# Designing a minibinder against a bacterial DUF1844 domain-containing protein

Target sequence: MPQGVDLEDLTPEERTRVEEAAREMAQVREQIASVPASEVIANHLMGFYELTAIHLSQDPPNLAEASVAIDAMRAVVEGLQGRLGNNEPTLVQALSQLQLAFVQLTDEHRGGNEAGARQAASARSDDDNPWTA

Starting binder: GSSRMRIIFRLAFLFILTPYDDATKTASEEAVETAETVHTAFSRRLEALQDRFESNPGLTPEQEKEIALRAVFLARIFFRFMNAIEEEDEEED

Folding the sequences together gives this model.
Amino acid sequence: MPQGVDLEDLTPEERTRVEEAAREMAQVREQIASVPASEVIANHLMGFYELTAIHLSQDPPNLAEASVAIDAMRAVVEGLQGRLGNNEPTLVQALSQLQLAFVQLTDEHRGGNEAGARQAASARSDDDNPWTA
Amino acid sequence: GSSRMRIIFRLAFLFILTPYDDATKTASEEAVETAETVHTAFSRRLEALQDRFESNPGLTPEQEKEIALRAVFLARIFFRFMNAIEEEDEEED
Repeated sequence: MPQGVDLEDLTPEERTRVEEAAREMAQVREQIASVPASEVIANHLMGFYELTAIHLSQDPPNLAEASVAIDAMRAVVEGLQGRLGNNEPTLVQALSQLQLAFVQLTDEHRGGNEAGARQAASARSDDDNPWTA
Repeated sequence: GSSRMRIIFRLAFLFILTPYDDATKTASEEAVETAETVHTAFSRRLEALQDRFESNPGLTPEQEKEIALRAVFLARIFFRFMNAIEEEDEEED
């Protein structure tokens, strides 16, 4: 909200926009208040899932920031055990799959074999990579 | 070895395309039909993204990233819809 703006100081057009914004904000708050907190929180957890994927998609992958997002999701899932509603098993599974993908990507990134199948980088690839078996 | 973007895409694939087993649920018929409609719509969108990966050998790394992140976004939105369906069904108003 503007800093204590008096509606008398606004043009008619500005007043209309301020009033519309206030109505939209009130509708948003009413919608959030009408659902259980566990539902809203569960949706935020999928936001952390997406945030993780965004950081992992960087070139090079931003593993430090991805791990922050994963840890945030884990902290909420573990802290709210039994309180996330009917979607809790789905969120636990999503977290588990996300953690496994992170480990796999960390191992591949650390190994330096992202182009191991490419001819330009194949001179340094190690044959003990189980992926190639 | 596999593409990082394909691993990220697979996360969304597993999340959305896991079969729903309503034999263990007490959901109303109306909620089940709605959930199946939503699941079908999102599954179709995800499969189209998968086809872009498989049918286009000339994808750039940036195009692969766009496809993978779009799939993850679909998984997030799918969850929001499925979560809302379960909430309405339990209200019994």

Every structure and change in binding described here is a computer prediction, with no laboratory measurement behind it.

## A12→R

Q: Is the A12→R mutant predicted to bind worse than its parent, the best design so far?

A: Yes, far worse. A12, in the binder's first helix, only grazes the target's Y49, and with arginine no reliable complex emerges. A long, charged side chain probably cannot fit where a methyl group sits.

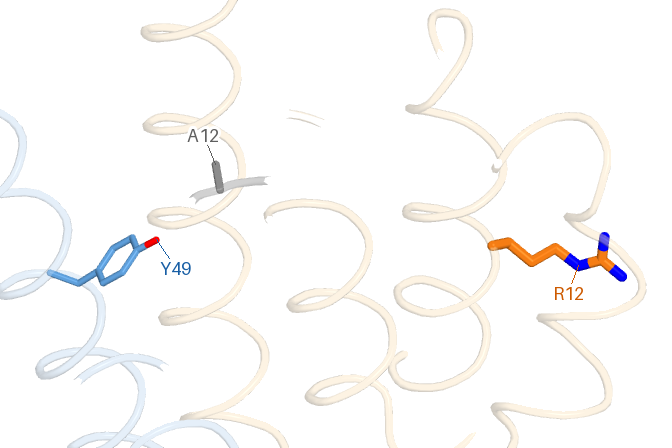
A12→R near the target's Y49, overlaid on the parent's pose, with the old side chain gray, the new one orange and target residues blue. Each close-up shows one of several predicted models, with close polar atoms joined by dashes; the discussion ignores those that don't recur across predictions.

## A75→Y

Q: Does A75→Y raise predicted binding?

A: It doesn't; it lowers it sharply. A75, in the binder's third helix, lightly touches the target's M46, and the mutant has no convincing placement. A light contact need not mean spare room, and the ring likely crowds the interface.

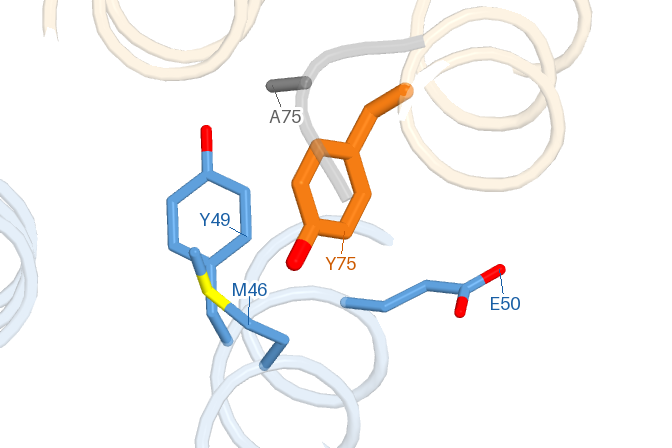
A75→Y with the target's M46, Y49 and E50.

## R76→Y

Q: Is R76→Y a predicted upgrade?

A: No, a large downgrade. In the third helix, R76 lies across the target's M46 and G47 and forms a salt bridge with its E50. Tyrosine offers neither the flexibility nor the positive charge, which may be why the mutant's docking is uncertain.

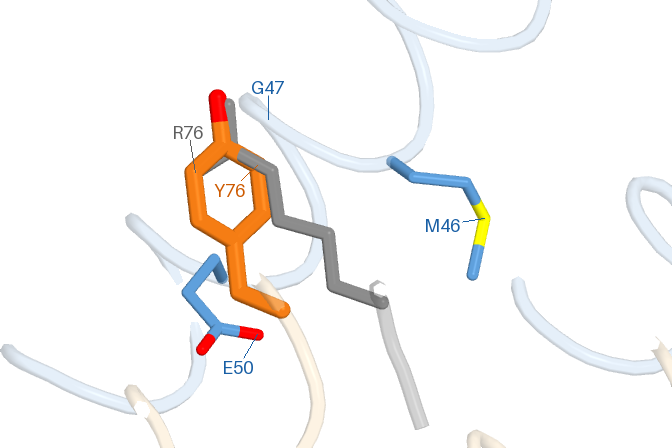
R76→Y with the target's M46, G47 and E50.

## I7→A

Q: Is the I7→A mutant expected to bind worse?

A: Yes, much worse. I7, in the first helix, rests against the target's A101, Q104 and L105, while the mutant finds no dependable binding position. Alanine is presumably too short to cover this largely nonpolar patch.

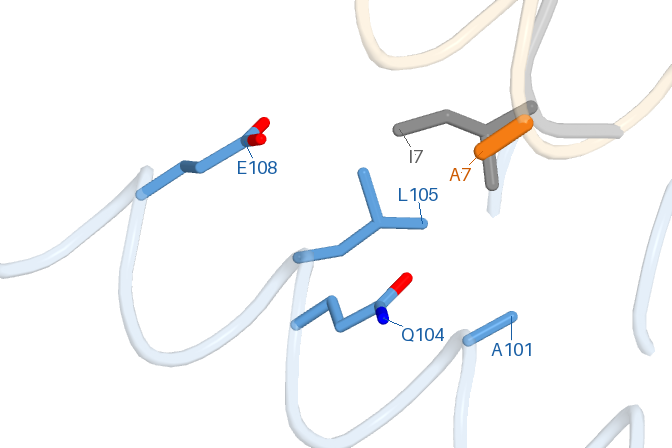
I7→A with the target's A101, Q104, L105 and E108.

## F15→L + D22→N

Q: Is F15→L + D22→N worse than the parent at binding in the prediction?

A: No, it is better, and it becomes the new parent. Both positions are in the first helix. F15 contacts the target's M46, T90 and A94, whereas the smaller leucine settles against M46 and Y49. D22 has no lasting contact, but asparagine hydrogen-bonds to the target's T90. The binder's T18 also reaches T90, and its E87 meets the target's V35.

A better nonpolar fit and a neutral hydrogen-bonding partner could each help, but their contributions cannot be separated.

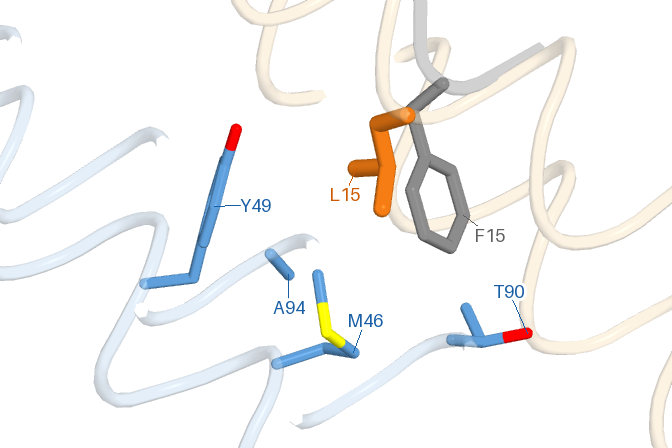
F15→L with the target's M46, Y49, T90 and A94.

## M5→L + N83→M

Q: Does M5→L + N83→M raise predicted binding?

A: It doesn't; it lowers it. In the first helix, leucine touches the target's S57 just as M5 does. In the third, N83 lies against the target's E39 and hydrogen-bonds to its N43 and N87, while methionine merely touches N87. The binder's R4 also moves a hydrogen bond from the target's L56 backbone to that of S57. Losing the amide's bonds is a plausible cause, though neither substitution is tested alone.

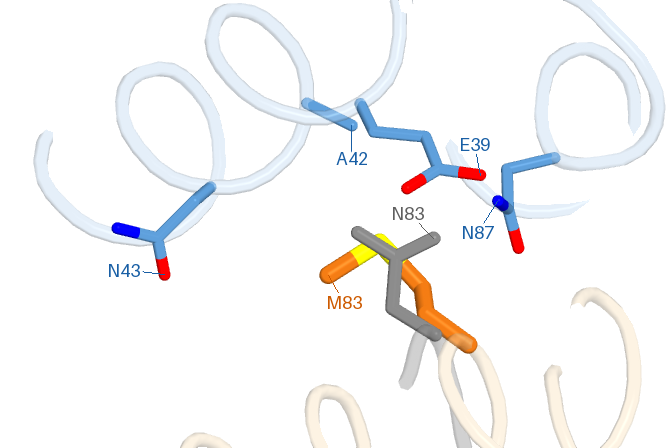
N83→M with the target's E39, A42, N43 and N87.

## V72→L

Q: Is V72→L a predicted upgrade?

A: No, a downgrade. Both side chains contact the target's Y49, E50 and A53 from the third helix, but the binder's nearby L69 loses its hold on A53. The extra carbon may nudge the helices apart, and a new hydrogen bond from the binder's E90 to the target's N86 does not compensate.

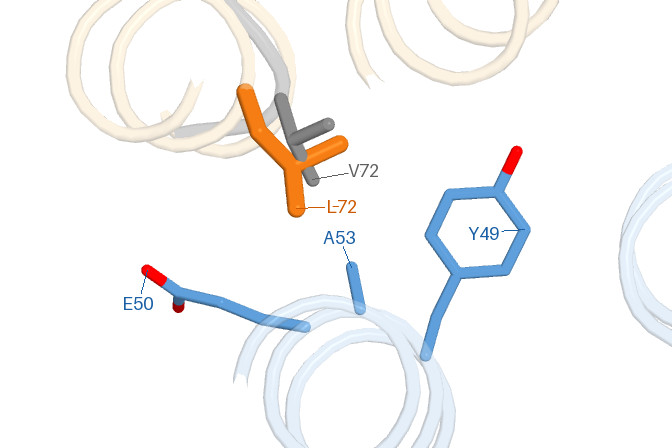
V72→L with the target's Y49, E50 and A53.

## I7→Q

Q: Is the I7→Q mutant expected to bind worse?

A: Yes, far worse. In this parent, I7 sits on the target's A101 and L105, and with glutamine the complex cannot be placed reliably. A polar amide seems a poor match for those two nonpolar side chains.

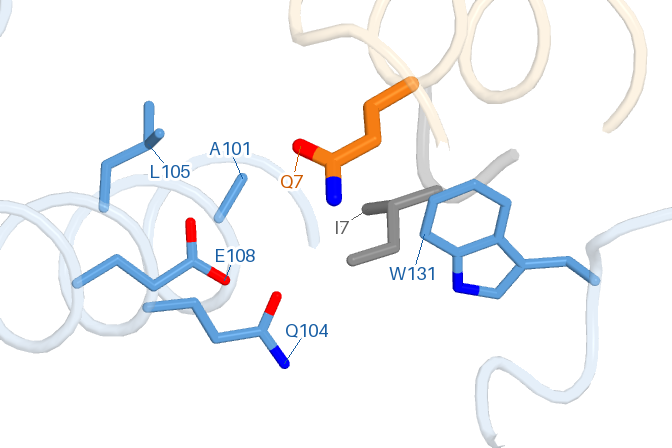
I7→Q with the target's A101, Q104, L105 and E108.

## F73→L

Q: Is F73→L worse than the parent at binding in the prediction?

A: Yes, by a wide margin. F73 presses on the target's E50 from the third helix, while leucine hardly reaches it. Farther away, the binder's L11, N83 and E87 lose contacts with the target's L98, N43 and V35, respectively. Such scattered losses suggest that the ring also helps position the binder's helices.

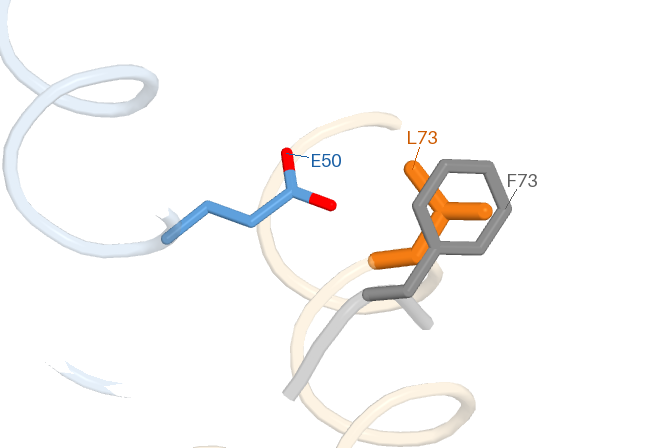
F73→L with the target's E50.

## F79→V

Q: Does F79→V raise predicted binding?

A: It doesn't; it lowers it greatly. From the third helix, F79 nestles among the target's A42, M46, N87, T90 and L91. The mutant yields no trustworthy complex, probably because valine leaves much of that pocket empty.

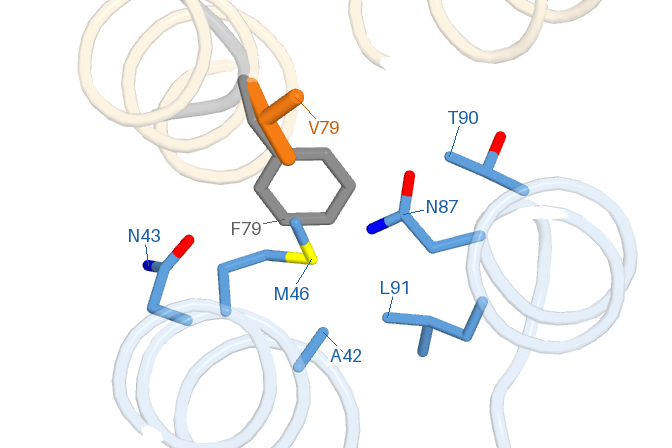
F79→V overlaid on the parent's pose, with the target's A42, N43, M46, N87, T90 and L91.

## G58→M + V72→Y

Q: Is G58→M + V72→Y a predicted upgrade?

A: No, a steep downgrade. G58 lies in a binder loop with no regular target contact, V72 fits against the target's Y49, E50 and A53, and the mutant's placement is unresolved. Since even leucine is unfavorable at 72, crowding by tyrosine is likely, but replacing a flexible loop glycine could also disturb the fold.

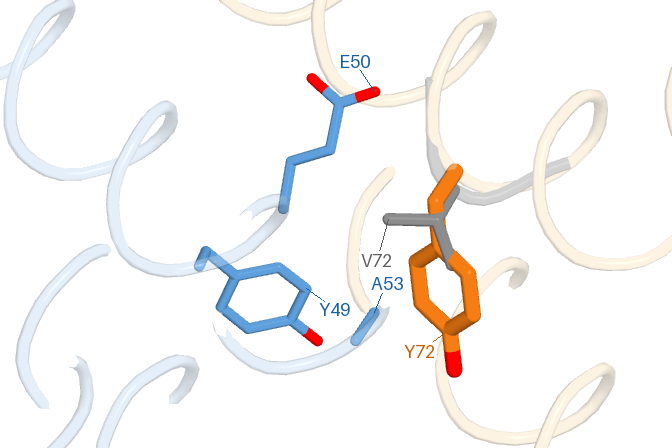
V72→Y overlaid on the parent's pose, with the target's Y49, E50 and A53.

## E86→I

Q: Is the E86→I mutant expected to bind worse?

A: No, about equally, so the parent stays. Late in the third helix, glutamate and isoleucine both lean on the target's N86. The binder's E90 gains a hydrogen bond to N86, and its E87 slips off the target's V35. This edge position appears not to need its charge.

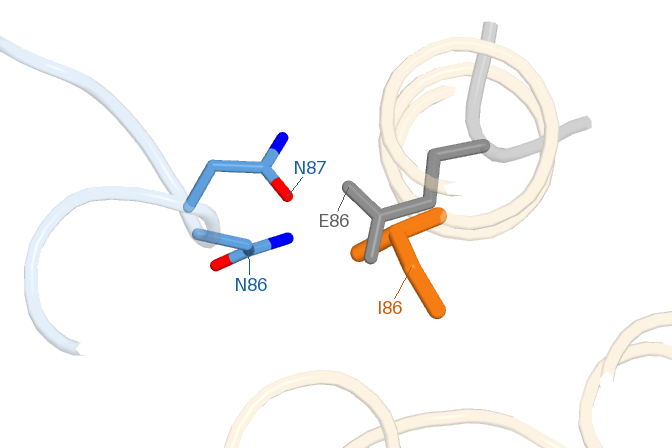
E86→I with the target's N86 and N87.

## E90→M

Q: Is E90→M worse than the parent at binding in the prediction?

A: No, it is roughly equivalent, and it is not kept. At this far end of the third helix, neither the parent's glutamate nor methionine holds a consistent target contact. The binder's E87 again leaves the target's V35, with little apparent effect.

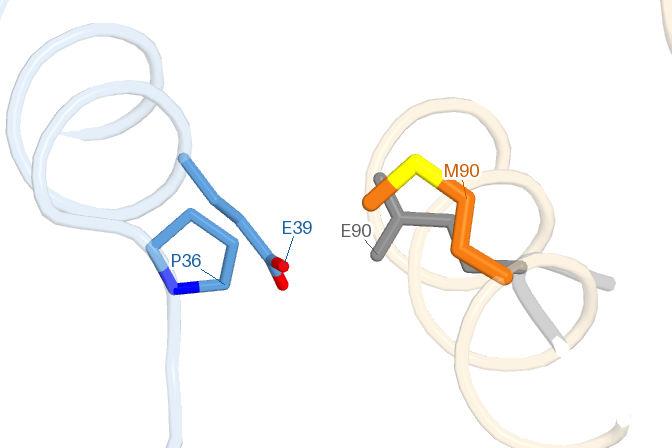
E90→M with the target's P36 and E39.

## R4→M

Q: Does R4→M raise predicted binding?

A: It doesn't; it lowers it drastically. Early in the first helix, R4 hydrogen-bonds to the backbone of the target's L56 and Q58 and lies against its P61 and L105. Methionine can mimic arginine's nonpolar stem but cannot donate those bonds, which probably explains why no credible docking remains.

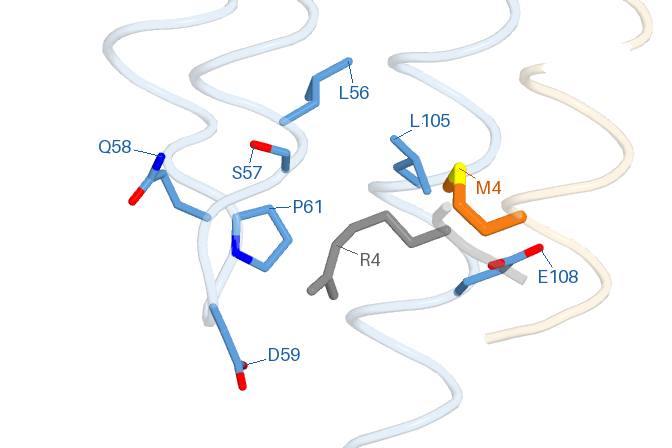
R4→M overlaid on the parent's pose, with the target's L56, S57, Q58, P61 and L105.

## E87→R

Q: Is E87→R a predicted upgrade?

A: Yes, an upgrade, and the mutant becomes the parent. The binder's E87, in the third helix, touches the target's V35 and E39, putting two negative charges close together. Arginine keeps both contacts, adds the target's P36 and forms a salt bridge with E39. The binder's E90 also hydrogen-bonds to the target's N86. Turning repulsion into attraction is the likeliest source of the gain.

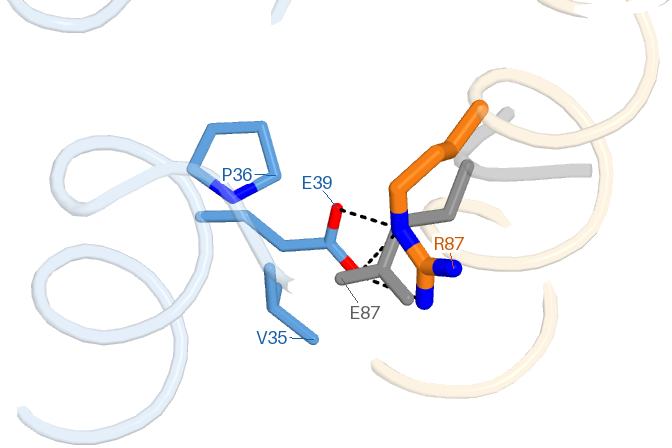
E87→R with the target's V35, P36 and E39.

## I7→Q in the parent carrying R87

Q: Is I7→Q expected to bind worse in this background?

A: Yes, much worse. Glutamine hydrogen-bonds to the target's Q104 but gives up isoleucine's contacts with A101 and L105. The binder's S3 and L11 also lose hydrogen bonds to the target's E108 and Y49, respectively. One new polar contact apparently cannot repay these losses.

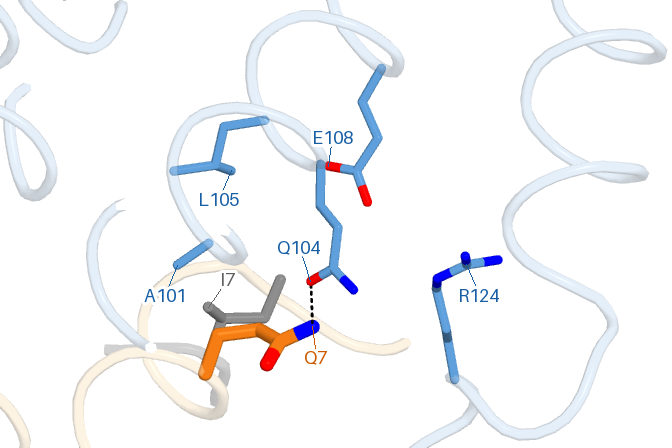
I7→Q with the target's A101, Q104, L105 and E108.

## P19→I

Q: Is P19→I worse than the parent at binding in the prediction?

A: No, it is better, and it is carried forward. P19, in the first helix, rests on the target's T90, whereas isoleucine only brushes M46 and T90. The binder's T18 gains a hydrogen bond to the target's Q97, but its I7 leaves A101 and its L11 leaves Y49.

These contacts alone do not explain the gain. Proline lacks the backbone NH that helices use for hydrogen bonding, so replacing it may let this helix settle more favorably.

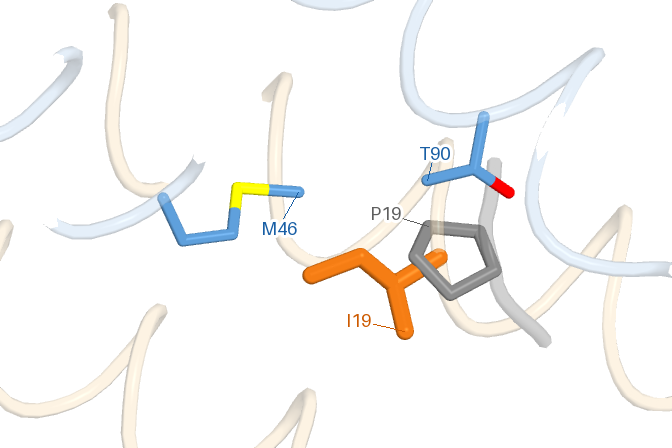
P19→I with the target's M46 and T90.

## E86→D

Q: Does E86→D raise predicted binding?

A: It doesn't; binding is about flat, and the parent stays. The shorter aspartate keeps glutamate's hydrogen bond to the target's N86 but no longer lies against it, and the binder's I19 sits more firmly on the target's T90. As with isoleucine, position 86 seems tolerant.

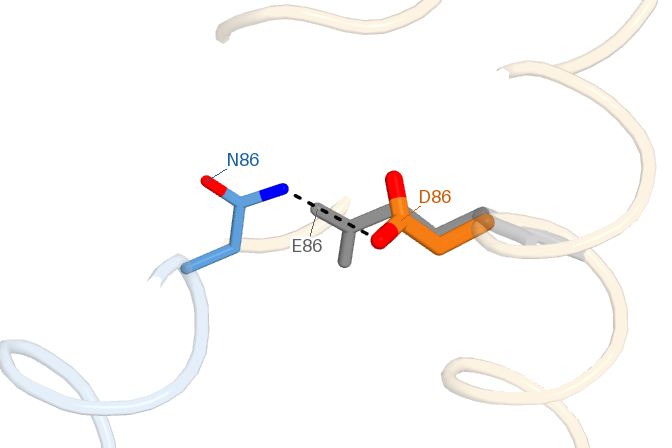
E86→D with the target's N86.

## I7→Q in the parent carrying I19

Q: Is I7→Q a predicted upgrade in this background?

A: No, more of a sidegrade, and it is not kept. Here I7 touches the target's Q104 and L105, and glutamine trades those contacts for a hydrogen bond to the target's E108. Both parents that suffer from this substitution have I7 on A101. With that contact already gone, there may be less to lose.

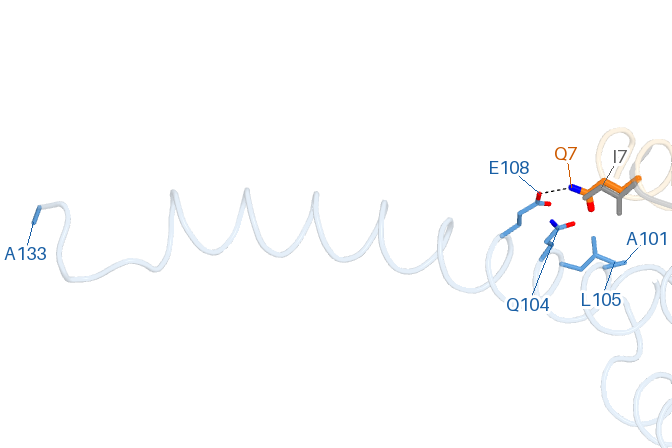
I7→Q with the target's A101, Q104, L105 and E108.

## The best design

The best design carries F15→L + P19→I + D22→N + E87→R. It has a confidently modelled interface and is predicted to bind far better than the starting binder.

Final binder: GSSRMRIIFRLAFLLILTIYDNATKTASEEAVETAETVHTAFSRRLEALQDRFESNPGLTPEQEKEIALRAVFLARIFFRFMNAIEREDEEED

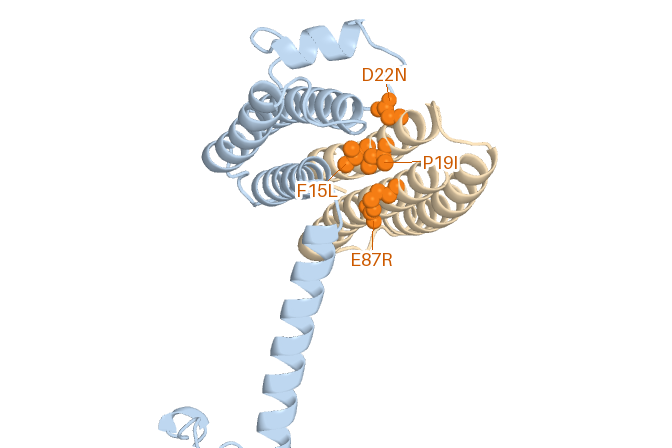
The whole final complex, with the target pale blue, the binder pale orange and the side chains that differ from the start as orange spheres.

## What the target wants

The predictions favor a binder whose first and third helices carry the interface. On the first, they favor arginine at 4, bonding to the target's backbone at L56 and Q58. Isoleucine is the safest choice at 7, beside the target's L105, with glutamine matching it only once I19 is present. Isoleucine is preferred to proline at 19. Leucine at 15 and asparagine at 22 are favored as a pair, meeting the target's M46, Y49 and T90.

On the third helix, the predictions favor aromatic bulk at 73 and 79, and arginines at 76 and 87 to pair with the target's E50 and E39. Asparagine at 83 is probably worth keeping for its hydrogen bonding to the target's N87. Positions 86 and 90 tolerate the substitutions tried.

The changes to avoid, by these predictions, are enlarging the binder's A12, V72 or A75, shrinking I7, F73 or F79, replacing R4 or R76 with uncharged residues, and leaving a negative charge at 87 beside the target's E39.